# A nanobody against a Bacteroidales nucleotidyl transferase domain

The starting nanobody rests its three CDR loops and part of its framework on a helical stretch of the target, a polymerase nucleotidyl transferase domain-containing protein from Bacteroidales.

Target: MRRPDIIRKIAETMHHIAPTAKTVLYGSEARGEARPDSDIDLLILLEDSEQPFEERELEIVRQLYKVELDSGVIISPHIVLRCLWEKVSTPFSINIQKEGITL

Starting nanobody: EVQLVESGGGLVQAGGSLRLSCAASGSISSTAFVGWYRQAPGKQRVVVASIKGDGRTKYSNSVKGRFTISRDNAKNTVYLQMNSLKPEDTAVYYCWLQEGKDGEYWGQGTQVTVSS

A model of the two together, with the target as the first chain:
Amino acid sequence: MRRPDIIRKIAETMHHIAPTAKTVLYGSEARGEARPDSDIDLLILLEDSEQPFEERELEIVRQLYKVELDSGVIISPHIVLRCLWEKVSTPFSINIQKEGITL
Amino acid sequence: EVQLVESGGGLVQAGGSLRLSCAASGSISSTAFVGWYRQAPGKQRVVVASIKGDGRTKYSNSVKGRFTISRDNAKNTVYLQMNSLKPEDTAVYYCWLQEGKDGEYWGQGTQVTVSS
């Protein structure tokens, strides 16, 4: 992990706005290979809710964009329902299981 | 304070197209996060499309492939191109804008009606 201050701020933001969500860091930052201008890649798993998924997704994107603007680093969230994520086994999902860091 | 005014709504037959515009009264910051919501009769207001300052876009599943959001910062205007319109797209469409850490602004809405 090359940029722990930004990662800490992301974790704090997610715990505040979506305390039941699971946030997993992956990609170059999780591998310890990030450059200063590398994106921060996040998998965000949401629990089911009566609130529409797209509204919940947008709120997360809006709040993480504030962190992105403060830090100068692009934050790339991939937001899905946990129940749907658990049904897939792709090279992508397998790689996250191996290298992902839960925040 | 920023005021947002939507235009371009109207009545159109299914399969048709409309282009909505959202004009801002002041400058839209190059970092502003801007988007479109819609509210169908008797339903909650829901997000349709959004665009970040660097041009990254996001669409609801119901409109993906049919709608395109864009922005022209020089004209302080955000657009929603709506193609292949369906009766279920009938709604009041609202522009919204998030300016940095503060400032959140909403337009008054423009009606889109799609007849079968």

Numbering is sequential along each chain, with no antibody scheme. The binder's Phe33 lies against target Leu58, Val61, Arg62 and Tyr65, while CDR3 reaches target Arg62, Lys66 and Asp70. All structures and effects of changes here are computed, not measured. Each trial changes the template, meaning the best design so far.

## CDR1 and CDR3 along the helix

If the template acquires Thr31Ile/Phe33Trp/Asp54Ile, which way does predicted binding move?

Sharply downward, with no reliable pose. In CDR1, Thr31 touches target Tyr65 and Leu69, and Phe33 already lies snugly on the helix, so tryptophan may crowd it. Removing CDR2's Asp54 from beside the like-charged target Glu68 does not rescue the combination.

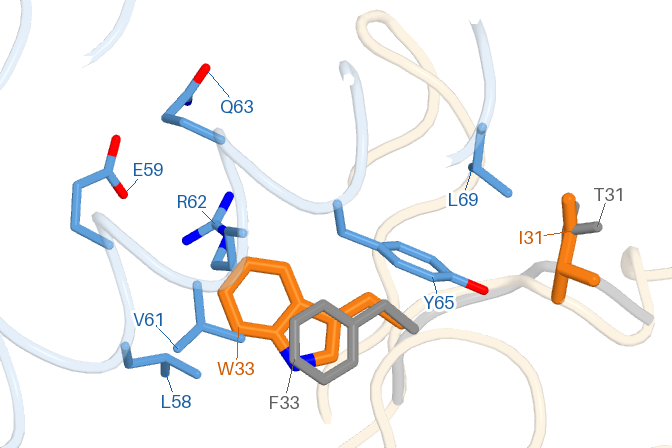
Phe33Trp/Thr31Ile overlaid on the earlier pose near target Arg62, Tyr65 and Leu69, with old side chains gray, new ones orange and target residues blue. Only one of the repeated predictions is pictured each time, with dashes for its possible hydrogen bonds; some don't hold up in repeat predictions, and the text doesn't count them.

How does Thr31Arg/Gln98Ile/Lys101Tyr rate for predicted binding?

Highly beneficial, and it becomes the template. Arg31 keeps threonine's contacts. In CDR3, Ile98 trades a hydrogen bond to target Arg62 for packing against Arg62 and Lys66. Tyr101 replaces a salt bridge to target Asp70 with packing on Lys9, Lys66 and Asp70, and the binder's Glu104 gains a salt bridge to Lys66. The long carbon stems of these basic target residues plausibly welcome nonpolar partners.

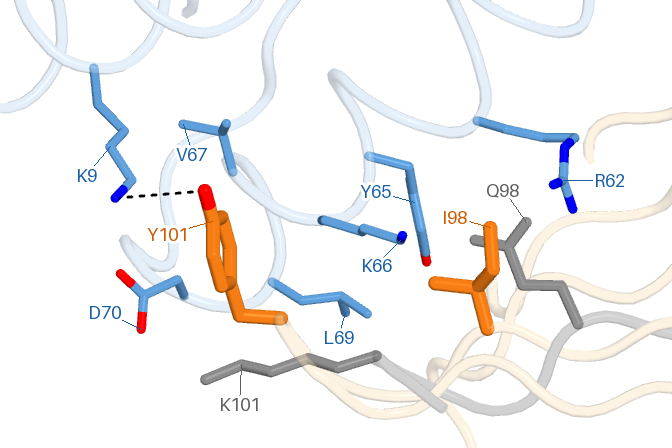
Gln98Ile/Lys101Tyr beside target Lys9, Arg62, Lys66 and Asp70.

Tighter or looser after Phe33Ser/Lys58Ser/Ile98Leu/Tyr101Asp?

Much looser, by prediction, and no dependable pose emerges. Two aromatic rings disappear, CDR2's Lys58 can no longer pair with target Glu57, and Asp101 would bring negative charge toward target Asp70. Any of these could contribute.

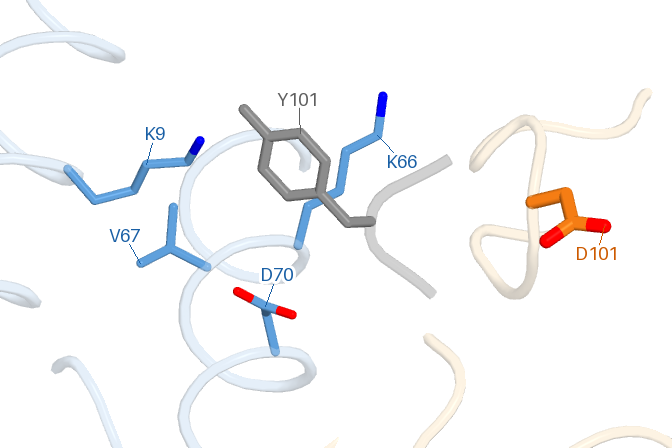
Tyr101Asp overlaid on the earlier pose near target Lys9, Lys66 and Asp70.

Is Phe33Asp/Arg56Tyr/Ile98Val/Gly100Ala expected to enhance or reduce affinity?

To reduce it greatly, leaving the pose uncertain. The binder's Arg56 and Gly100 make little contact. Likelier causes are a charge replacing the ring beside target Val61 and Tyr65, and a shorter side chain against target Arg62 and Lys66.

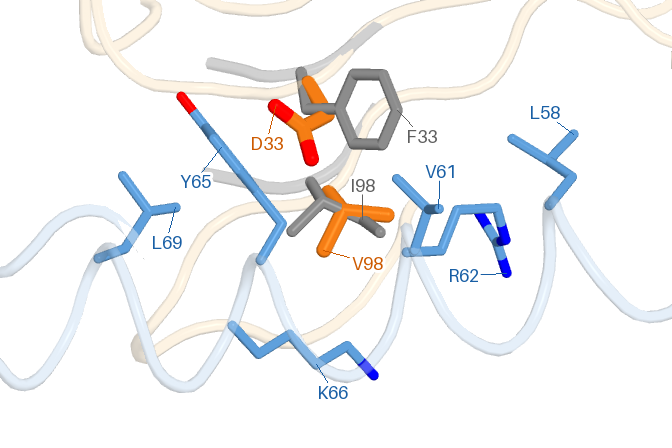
Ile98Val/Phe33Asp overlaid on the earlier pose near target Val61, Arg62, Tyr65 and Lys66.

## The charged flanks and the centre

Suppose the template takes Lys58His/Glu104Gln: where does predicted binding go?

Far down, without a credible pose. The binder's Lys58 forms a salt bridge with target Glu57, and CDR3's Glu104 with target Arg62 and Lys66. Both replacements are largely neutral, so lost charge pairing is a reasonable explanation.

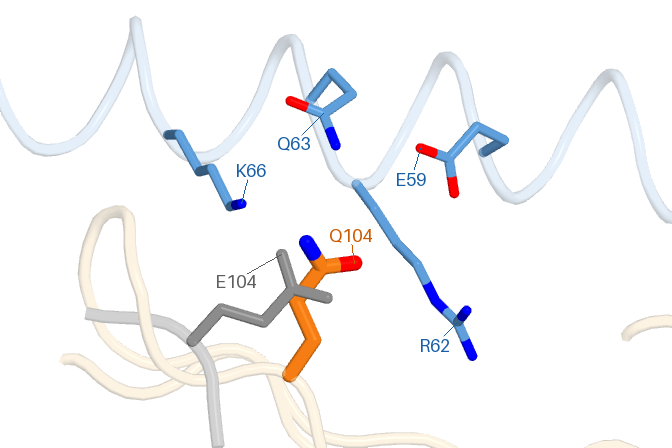
Glu104Gln near target Arg62 and Lys66.

How should Phe33Val/Val34Gly be rated?

Beneficial in the prediction, and both changes carry forward. Phenylalanine covers target Val61, Arg62 and Tyr65, whereas valine touches Tyr65 and Leu69. Position 34 has no lasting contact either way. Framework Tyr37 leaves target Leu58 and hydrogen-bonds to Glu59 and Arg62, suggesting that a slimmer CDR1 lets the framework settle differently.

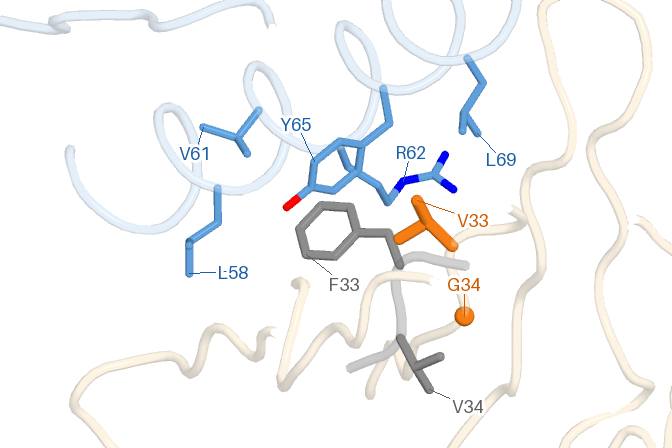
Phe33Val/Val34Gly near target Val61, Arg62, Tyr65 and Leu69.

Does Val33Phe/Ile98Gln/Tyr101Lys make binding tighter or looser?

Far looser, as modelled. Restoring these starting residues shifts the pose: Phe33 spreads across the helix again, and the binder's Tyr37 loses target Glu59. Gln98 and Lys101 make polar contacts, but these apparently cannot replace the broader packing of isoleucine and tyrosine around target Lys66.

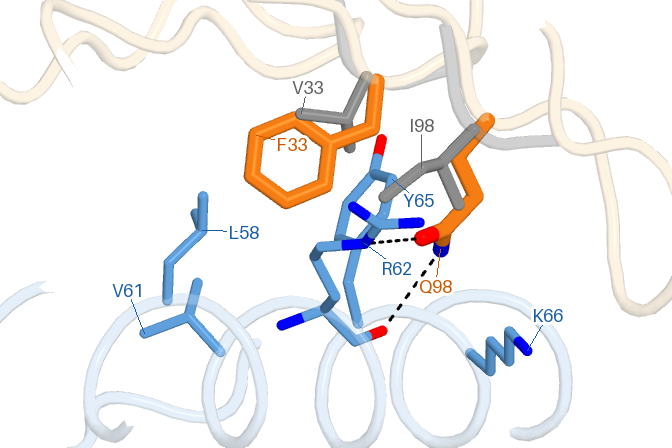
Ile98Gln/Val33Phe near target Arg62, Tyr65 and Lys66, with the old binder overlaid on the new pose.

## CDR2 and the CDR3 loop

Should Ser50Tyr/Lys52Arg be expected to raise or lower affinity?

To lower it considerably. In the template's CDR2, Ser50 grazes target Tyr65, while Lys52 lies against that ring and pairs with target Glu68. The variant binds in a different pose, with both new residues engaging target Glu57 and Arg52 reaching Pro77. The added bulk may not fit beside Tyr65.

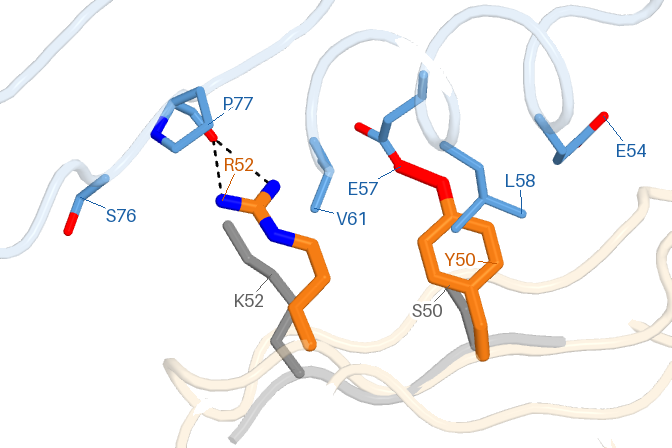
Lys52Arg/Ser50Tyr near target Glu57, Val61 and Pro77, with the old binder overlaid on the new pose.

Given Ile98Leu/Glu99Trp/Gly100Thr/Tyr101Ser, which direction would predicted binding take?

Steeply downward, with no trustworthy pose. CDR3 positions 99 and 100 only brush the target. Leucine, however, reshapes the side chain that meets target Arg62, Tyr65, Lys66 and Leu69, and serine is probably too small to cover target Lys9, Lys66 and Val67 as tyrosine does.

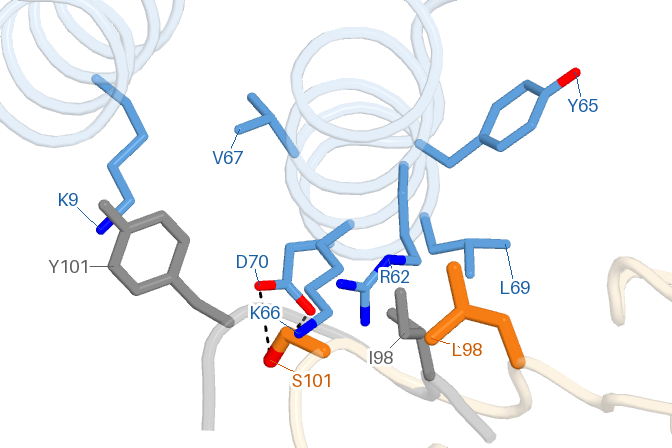
Ile98Leu/Tyr101Ser near target Lys9, Arg62, Lys66 and Val67.

What is the verdict on Lys58Arg/Glu99Gln/Gly100Arg/Gly103Asp?

Predicted to be beneficial, giving a new template. Arg58 rests on target Leu58 and Val61, as lysine does before it. The three CDR3 positions remain at the margin or out of contact, so the contacts do not explain the gain.

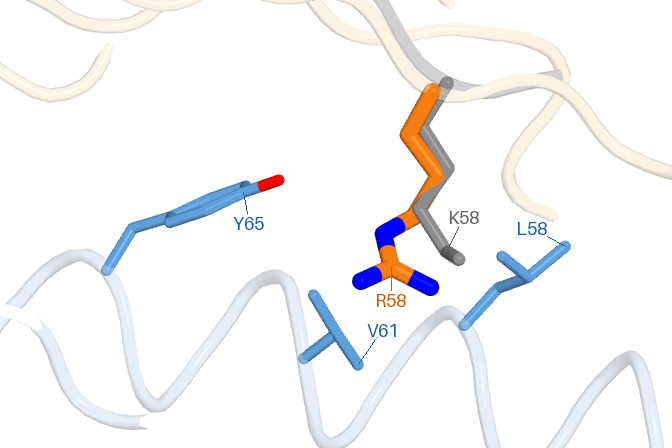
Lys58Arg beside target Leu58, Val61 and Tyr65.

Tighter or looser with Ser50Asn/Arg58Lys?

Much looser in the model, which finds no convincing pose. The template's Ser50 hydrogen-bonds to target Tyr65, and the larger asparagine may spoil that fit. Lysine at binder position 58 serves in earlier templates, which makes Asn50 the stronger suspect.

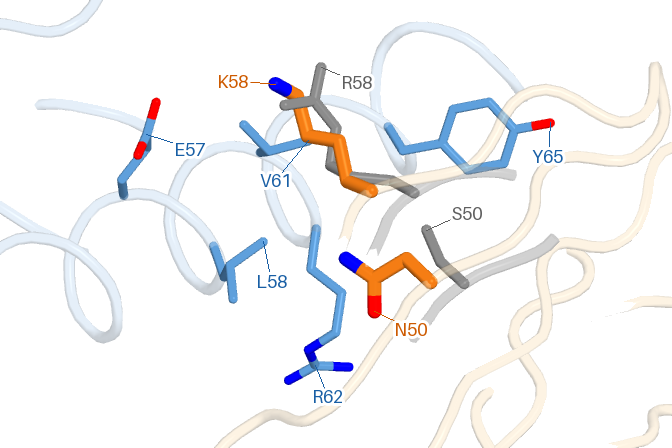
Arg58Lys/Ser50Asn near target Leu58, Val61 and Tyr65.

Is Ser50Asn/Tyr101Ala expected to strengthen or weaken binding?

To weaken it greatly, with the pose unresolved. Besides the change next to target Tyr65, alanine removes a ring that contacts target Lys9, Thr13, Lys66 and Val67, along with its hydrogen bond to Thr13. Either change could be responsible.

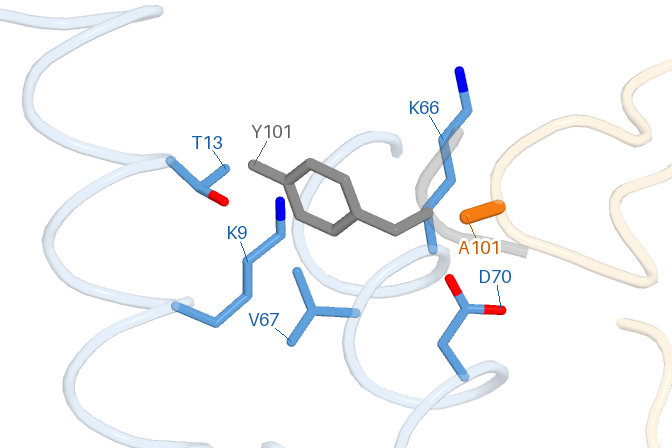
Tyr101Ala near target Lys9, Thr13, Lys66 and Val67.

## The loops around target Tyr65 and Leu69

If the template gains Val33Ala/Tyr59Ile/Ile98Phe/Arg100Met, how does predicted binding respond?

It falls a long way. Ala33 keeps target Tyr65 but loses Leu69, and Phe98 exchanges target Arg62 for Tyr65. Binder positions 59 and 100 stay peripheral. Ser50 loses its hydrogen bond, and new polar contacts to target Glu54 and Glu68 seemingly cannot offset the disturbed centre.

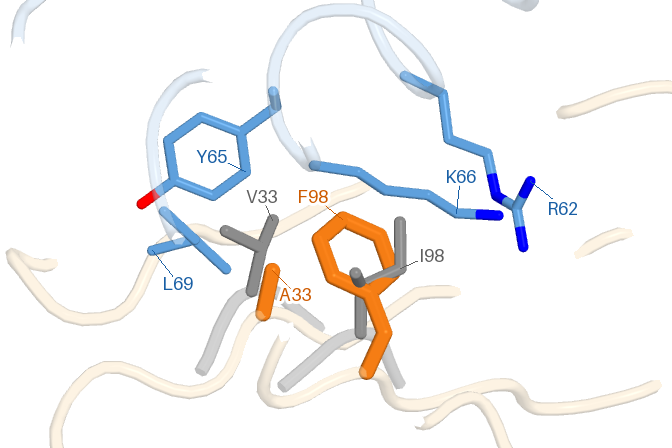
Ile98Phe/Val33Ala near target Arg62, Tyr65, Lys66 and Leu69.

How does Val33Met/Gln99Tyr rate?

Very harmful to predicted binding. Tyr99, like glutamine, only skims target Leu69. Met33 leaves Leu69 for target Arg62, the pose shifts, and the binder's Tyr37 moves from target Glu59 back to Leu58. This resembles the Phe33 arrangement, suggesting that a long side chain here hinders the framework's fit.

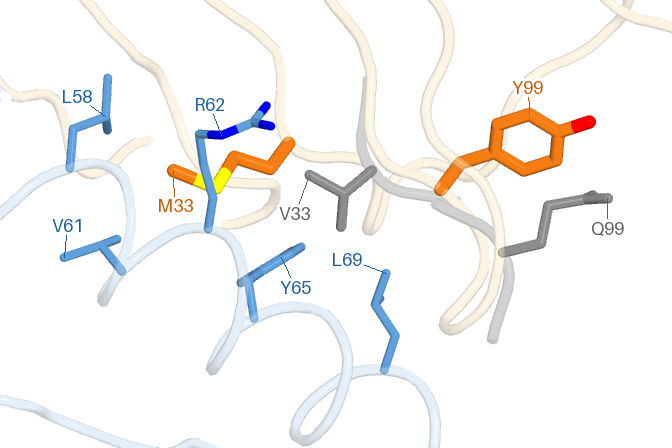
Val33Met/Gln99Tyr near target Arg62, Tyr65 and Leu69.

Would Ala32Ile/Lys52His/Gln99Lys/Tyr101Ser bind more tightly or more loosely?

Far more loosely, by prediction, with no settled pose. Binder positions 32 and 99 have little or no contact. Histidine is unlikely to keep Lys52's salt bridge to target Glu68, and serine strips away the ring beside target Lys9 and Thr13.

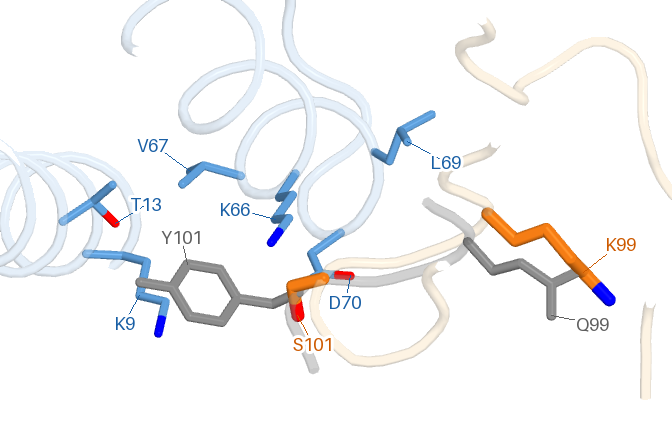
Tyr101Ser/Gln99Lys near target Lys9, Thr13, Lys66 and Leu69.

Is Val33Ala/Tyr59Glu/Ile98Leu expected to help or hurt affinity?

To hurt it badly, and no firm pose appears. CDR2's Tyr59 scarcely reaches target Leu58, but Val33 and Ile98 both press on target Leu69. Shrinking one and rebranching the other may loosen that shared patch.

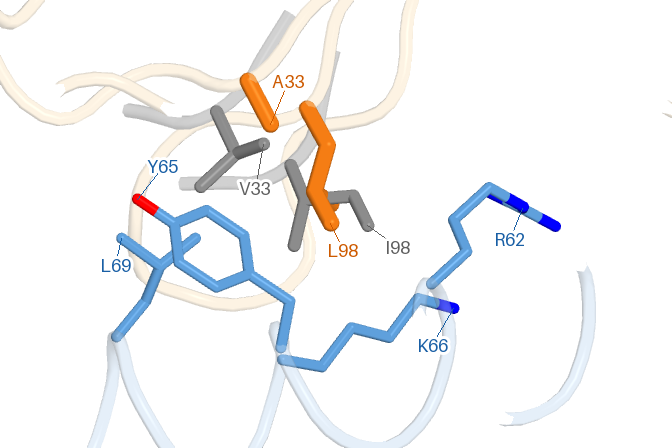
Ile98Leu/Val33Ala near target Arg62, Tyr65, Lys66 and Leu69.

## What this target wants

The best design carries Thr31Arg/Phe33Val/Val34Gly/Lys58Arg/Gln98Ile/Glu99Gln/Gly100Arg/Lys101Tyr/Gly103Asp. It is predicted to bind far better than the start, with a confidently modelled interface.

Final nanobody: EVQLVESGGGLVQAGGSLRLSCAASGSISSRAVGGWYRQAPGKQRVVVASIKGDGRTRYSNSVKGRFTISRDNAKNTVYLQMNSLKPEDTAVYYCWLIQRYDDEYWGQGTQVTVSS

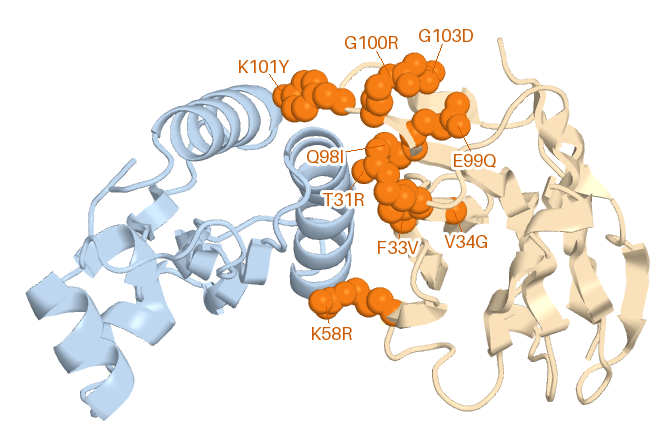
The final complex, with the target pale blue, the binder pale orange and side chains that differ from the start as orange spheres.

The predictions favor compact, branched nonpolar side chains at the centre: Val33, accompanied by Gly34, against target Tyr65 and Leu69, and Ile98 against target Arg62, Lys66 and Leu69. They favor tyrosine at binder position 101, spanning target Lys9, Thr13, Lys66 and Val67.

Around this core, the preferred design has a small Ser50 bonded to target Tyr65, framework Tyr37 bonded to target Glu59 and Arg62, and Arg58 on target Leu58 and Val61. Its charges complement the target's, with Lys52 facing Glu68 and Glu104 facing Arg62 and Lys66.

Because changes always come in groups, individual roles remain inferences. With that limit, the predictions argue against moving away from valine at binder position 33 or isoleucine at 98, enlarging Ser50, removing the Tyr101 ring, or neutralizing the binder's salt-bridging residues at 52 and 104.